Student: The target is small ribosomal subunit protein uS5c: MQNMNEQQEQWQERVIQIRRVAKVVKGGKKLSFRVLVVVGNLNGCVGVGMGKAADVMSAVTKAVVDAKKQLINITLTPTNSIVHASQGRFSAAVVFLKPAASGSGVIAGGAVRSVMELAGIQNVLSKQLGGSNPLNNAKAALLALKSSSANAR

The starting binder is this nanobody: QVQLQESGGGLEQAGDSLRLSCAASGLTSSRSPSGWFRQAPGKEREFVAYISWSGDITYYTNSVKGRFTISRDNAKNTVYLQMNSLKPEDTAVYYCARIDVIITNSKPETEEYWGQGTQVTVSS

In silico complex, binder last:
């Protein structure tokens, strides 16, 4: 009971990519895994990270640590959507987000869907307007989310 | 504090099946992925299988793919490894592992938890 004074948030991760990577070293090939994860608290805080290690679990651990260094926070609307339509670009990836009414669901695919869901978004329309790279699309989605909470002008 | 307890190990003949369980107890603050590792005598511990919290994403090392299945029952805080078509090279101590993402007001960290291991022996 001595540690019950701290508030703890529920966090979840989702692996969105696992790739095997071979590196030629002295004595042969060294195999490793490169893992891309989305981490979020289902309440407006979300991040994307990457990790590399000799096994998948260790790579996930490194990717989660990486994601926590670059968390963003947004304020969800009462309908668990975003405030403003927005667009984010990272490299060739372009992600457009638009608020959606209660009951619409998360209209997104692949990495973008994972980012929306772990941010706690339940209603949003998205379109992927550029390249298909999962990491770049996840990062573009984060940038779009960040700008979706901009102040009114 | 999360504690992991493996069970279900034993002696089997080649071609037989065995199911390992990993029960978790204690308080958790995250929805965490789990995995299985194994260590044969004189060898390094090697990765076997991974499962996400939701159970919808799994990954297997090549030597067990198609023979082993990882699953979980979150209501029971238990992760399973169904091992079919066992081979003598599957002989090892099997460990379950869990990665918690713990963010508190004072220390944002990840915590790795490991069970004590359960022996699986497969004779020809």

Tutor: Every structure and every effect on binding here comes from computation, not experiment.

Student: How are I99S and S106R predicted to alter recognition of the target?

Tutor: Recognition worsens, so the starting design remains the incumbent. Binder I99, in CDR3, lies against target M57, V60 and T61, while binder S106 has no lasting contact. The candidate cannot be placed reliably, and neither substitution can be blamed alone.

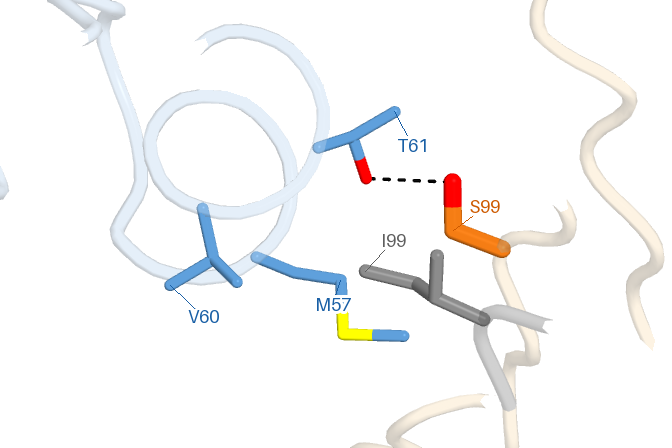
I99S beside target M57, V60 and T61, with the old side chain gray, the new one orange and target residues blue. Each close-up shows one of several predicted models, with close polar atoms joined by dashes; some don't hold up in repeat predictions, and the text doesn't count them.

Student: Is predicted binding lower or higher after I99T?

Tutor: Much higher, making this the incumbent. Threonine keeps only target T61, and some CDR1 and CDR2 contacts lapse. However, binder V101 and P108 gain target V65, and V101 forms a backbone hydrogen bond with target K68. A smaller, still branched side chain may let CDR3 settle along the target helix.

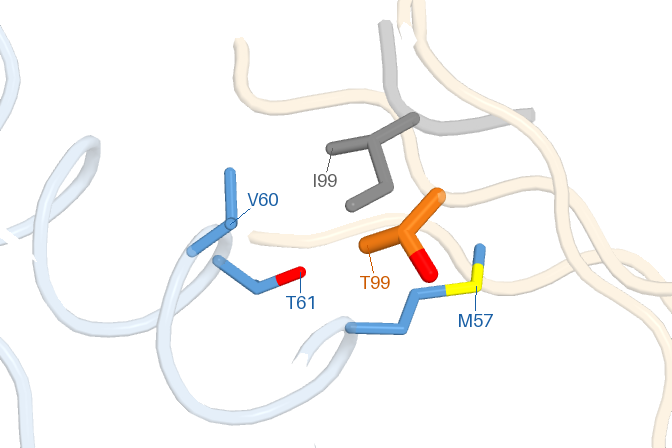
I99T with target M57, V60 and T61.

Student: Is the candidate with S29D and P108S predicted to bind more strongly?

Tutor: No, far more weakly, with no dependable pose. Binder S29 in CDR1 only grazes target Q10, whereas P108 in CDR3 rests on target V65, K68 and K69. Losing that packing is a plausible cause, though not an isolated one.

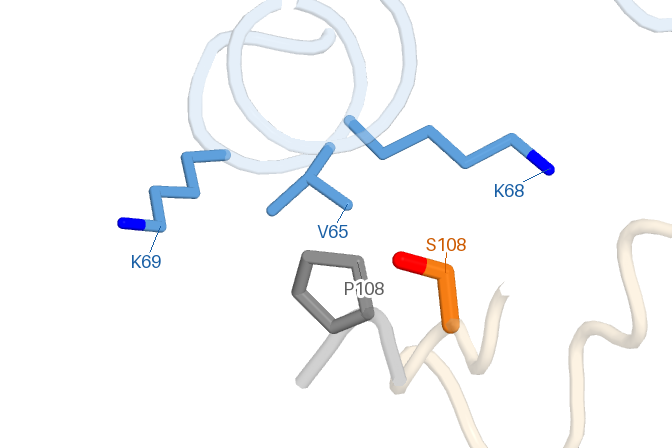
P108S with target V65, K68 and K69.

Student: How does P33V alter modelled recognition?

Tutor: It worsens sharply, leaving the binder's placement uncertain. This CDR1 proline merely brushes target E13 and M57, so its contacts do not explain the loss.

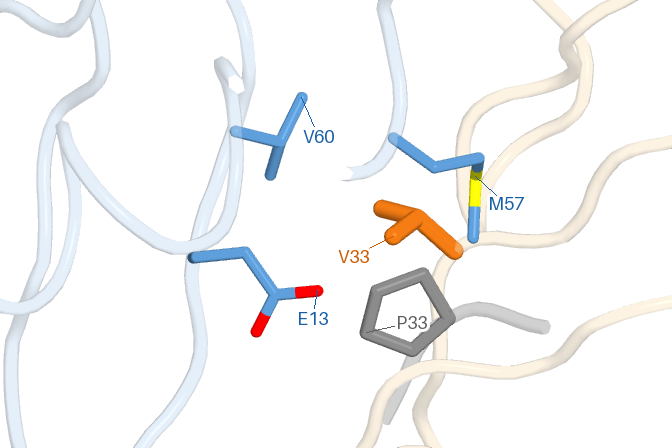
P33V near target E13, M57 and V60.

Student: Is computed binding lower or higher after V101I and P108V?

Tutor: Higher, and both CDR3 substitutions carry forward. Binder I101 keeps target V64 but gives up V65 and the bond to K68. Binder V108 covers target V64, V65 and K68, leaving K69. Elsewhere, binder F47 gains target F33 and binder Y50 gains target I18. Branched hydrocarbons probably suit the helix's valines, but the credit belongs to the pair.

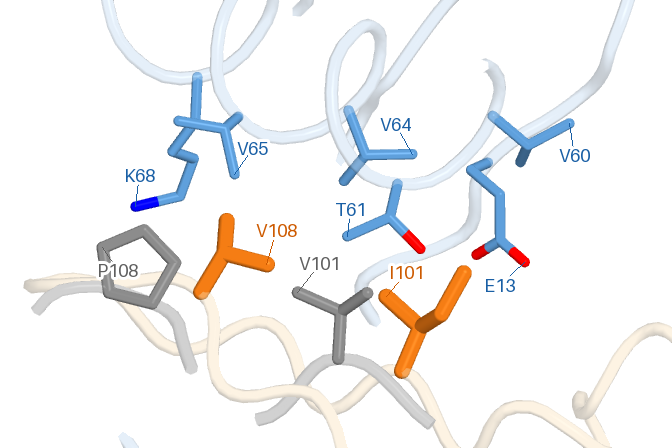
V101I and P108V near target V64, V65 and K68, with the old binder laid onto the new pose.

Student: Are Y50R and N105L expected to strengthen binding?

Tutor: No, they appear to weaken it greatly, and no trustworthy pose emerges. Binder Y50 in CDR2 covers target I18, V56, M57 and V60, a greasy patch unlikely to welcome arginine. Binder N105 in CDR3 hydrogen-bonds to target W11, which leucine's side chain cannot do. Either change could be responsible.

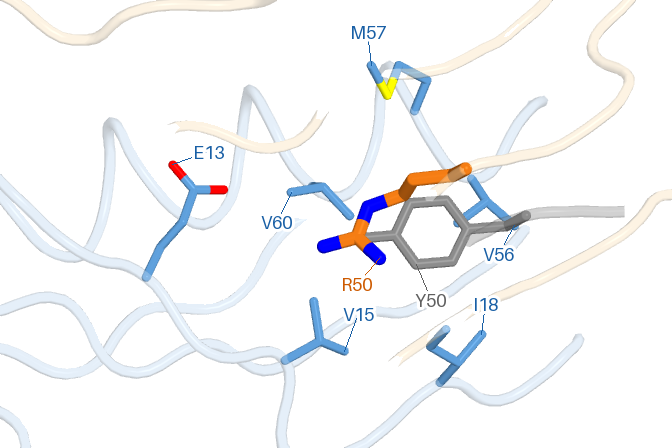
Y50R among target I18, V56, M57 and V60.

Student: What do G35M and I103T do to predicted recognition?

Tutor: It becomes much worse. Binder G35 in CDR1 scarcely meets target M57, while methionine presses on M57 and V60. Binder I103 in CDR3 spans target W11, V39, V64 and K68, but threonine retains only W11. The binder also shifts, perhaps through crowding, lost hydrophobic packing or both.

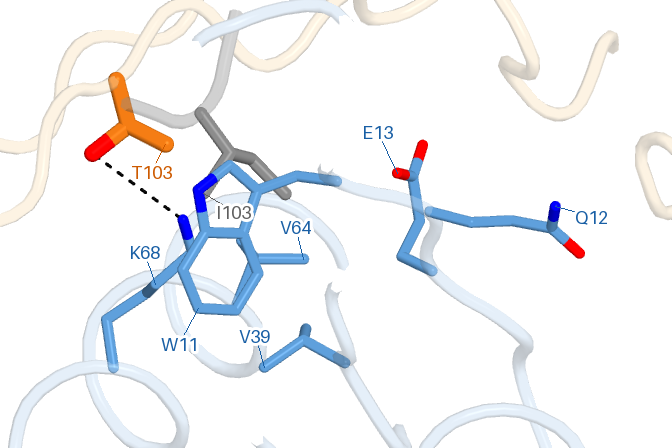
I103T with target W11, V39, V64 and K68.

Student: Is modelled binding lower or higher with Y50D and I101S?

Tutor: Far lower, without a reliable arrangement. Aspartate would bring charge to the nonpolar patch under binder Y50, and serine removes the hydrocarbon that binder I101 sets against target V64. Both may contribute.

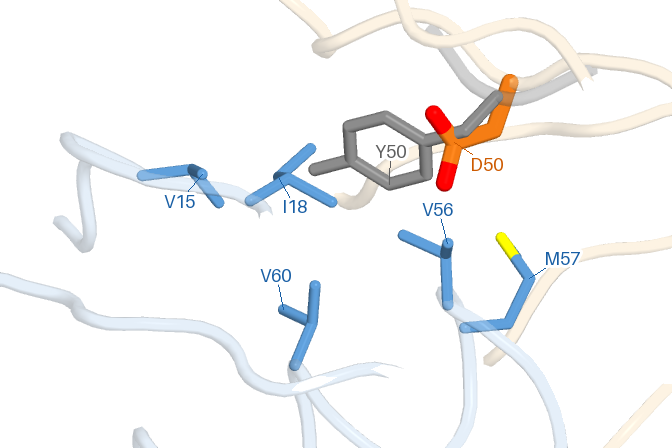
Y50D near target I18, V56, M57 and V60, with the candidate laid onto the earlier design's pose.

Student: Is the I103K candidate predicted to bind more strongly?

Tutor: No, more weakly. Lysine forms a salt bridge with target E9 but abandons W11, V39, V64 and K68, and binder N105 loses its backbone bond with K68. The charge pair apparently cannot repay those losses.

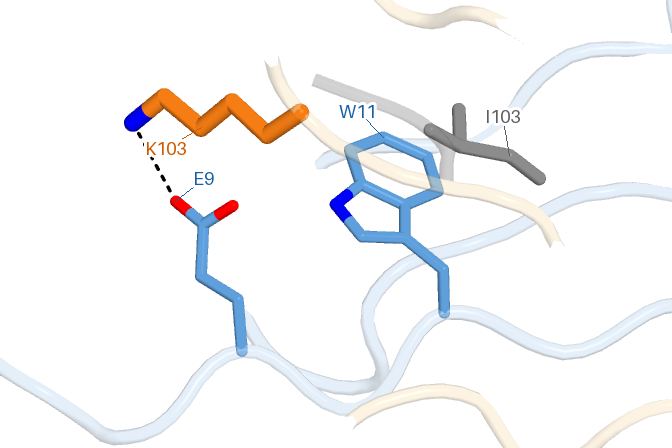
I103K near target E9 and W11, with the old binder laid onto the new pose.

Student: How do W53G and N105D alter computed recognition?

Tutor: It is essentially unchanged, so the incumbent stays. Binder W53 in CDR2 only skims target Q12 and E13, so glycine seems to sacrifice little. Binder D105 stops packing against target E6 and E9 but preserves the hydrogen bonds to W11 and K68.

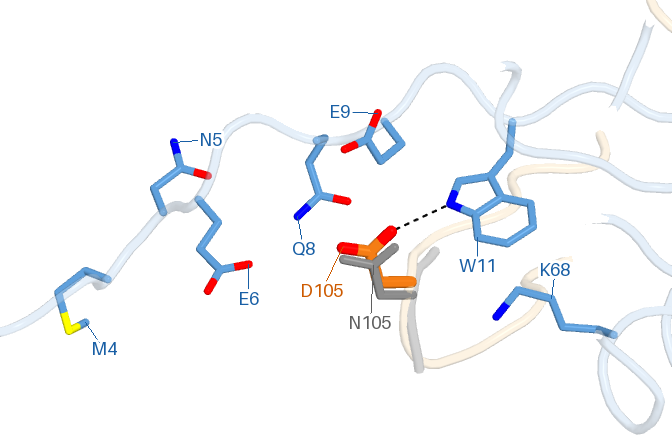
N105D with target E6, E9, W11 and K68.

Student: Is predicted binding lower or higher after S29G and P33F?

Tutor: Higher, giving a new incumbent. Binder position 29 has no persistent contact before or after. Binder F33 lays its ring on target M57, V60 and T61, and nearby binder R31 gains a salt bridge to target E13. The added packing is the likelier explanation, although glycine could help by changing the loop's flexibility.

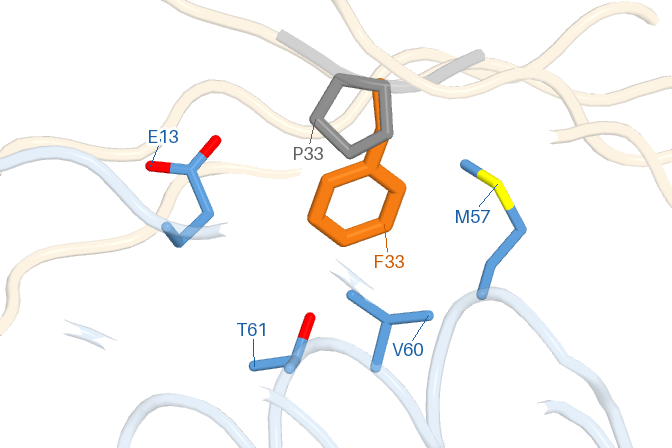
P33F with target E13, M57, V60 and T61.

Student: Is the F33H candidate expected to bind more strongly?

Tutor: No, it appears comparable, and phenylalanine stays. Histidine keeps target V60 and trades M57 and T61 for packing and a hydrogen bond with E13. Binder R31 also bonds to the backbone of target W11. Polar contacts seem to offset the lost packing.

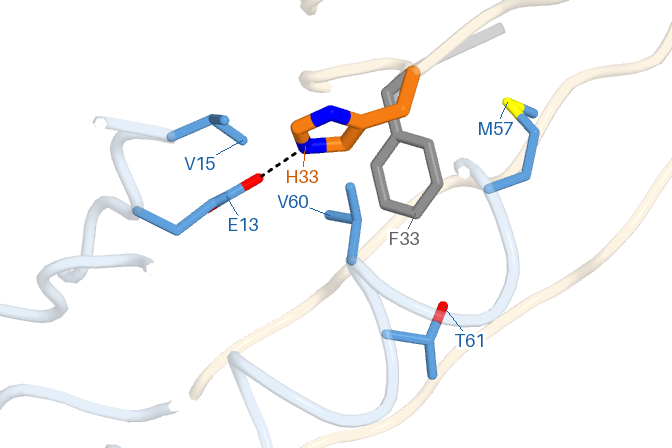
F33H with target E13, M57, V60 and T61.

Student: How do G35K and Y59N affect predicted recognition?

Tutor: It deteriorates severely, and the pose is unresolved. Lysine would add bulk and charge near target M57. Asparagine removes the CDR2 ring that rests on the target's I18, F33 and V56. Their effects cannot be separated.

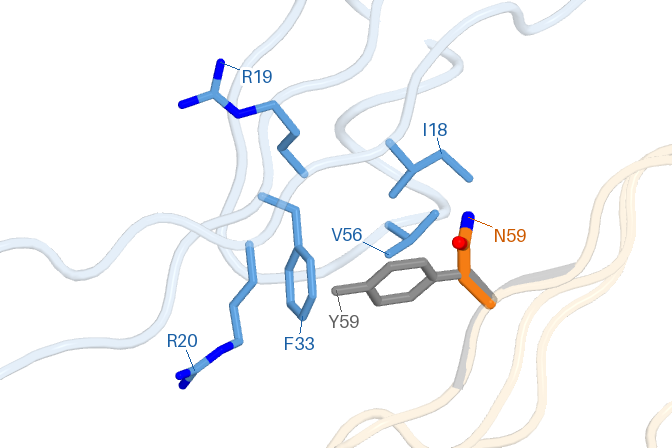
Y59N near target I18, F33 and V56, with the candidate laid onto the earlier design's pose.

Student: Is computed binding lower or higher when F33H comes with N105S?

Tutor: Neither; it is about the same, and the incumbent stands. Histidine again bonds to target E13. Binder S105 swaps the hydrogen bond to target W11 for one to E9, keeping the backbone bond with K68. This position seems to accept several small polar residues.

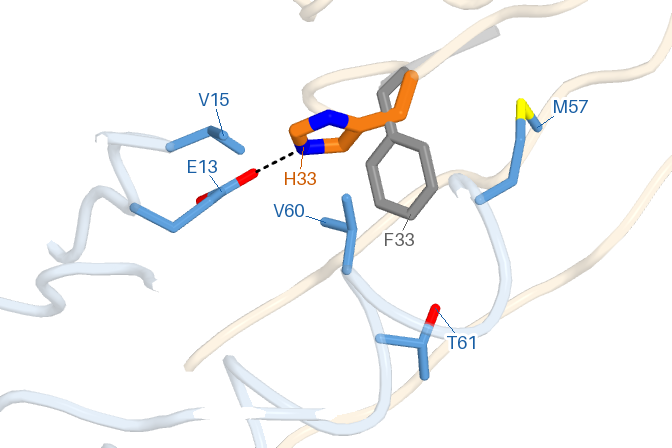
F33H beside target E13, V15, M57, V60 and T61.

Student: Is the candidate with Y59M and E112K predicted to bind more strongly?

Tutor: No, more weakly. Binder M59 keeps target I18 and adds R19, but loses the target's F33 and V56. In CDR3, where E112 has no stable contact, lysine gains a salt bridge to target D55 and a hydrogen bond to S58. Lost aromatic packing may outweigh these gains.

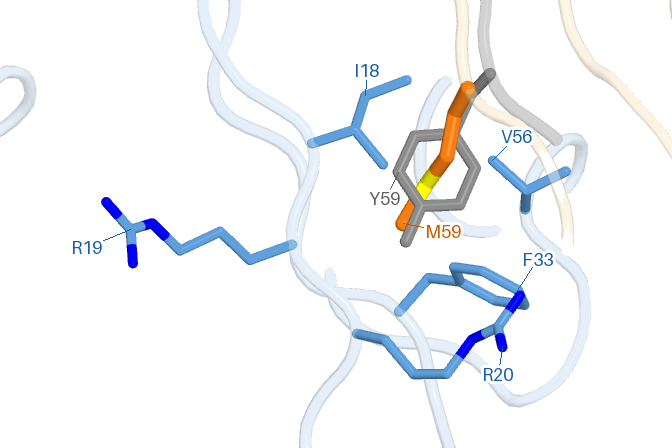
Y59M with target I18, R19, F33 and V56.

Student: How do Y50L and I57W alter modelled recognition?

Tutor: Recognition worsens. Binder L50 holds target M57 but loses I18, V56 and V60. Binder W57, also in CDR2, touches target V15 just as isoleucine does. Leucine is probably too small to cover the patch, though its effect is not isolated.

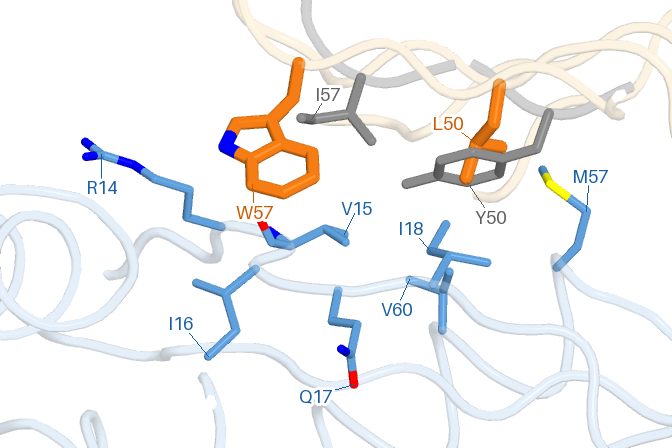
Y50L and I57W with target V15, I18, M57 and V60.

Student: Which design is best overall?

Tutor: The one carrying S29G, P33F, I99T, V101I and P108V, predicted to bind far better than the start: QVQLQESGGGLEQAGDSLRLSCAASGLTGSRSFSGWFRQAPGKEREFVAYISWSGDITYYTNSVKGRFTISRDNAKNTVYLQMNSLKPEDTAVYYCARTDIIITNSKVETEEYWGQGTQVTVSS

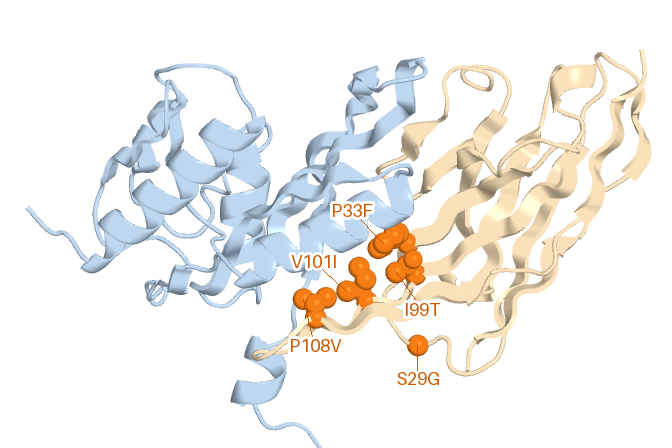
The final complex, with the target pale blue, the binder pale orange and side chains that differ from the start as orange spheres.

Student: What does this target want from a binder?

Tutor: The predictions favor hydrophobic coverage of the target helix from V56 to K68 and the neighbouring strands. On the binder, that means a ring at 33, phenylalanine or histidine, and tyrosines at 50 and 59, supported by framework F37 and F47. In CDR3, they favor threonine at 99, branched hydrophobic residues at 101, 103 and 108, and a small hydrogen-bonding residue at 105.

They disfavor valine at binder position 33 and trading the packing at 103 for a salt bridge. Less certainly, because those substitutions come in pairs, they also argue against bulk at 35, charge at 50 and losing either tyrosine ring.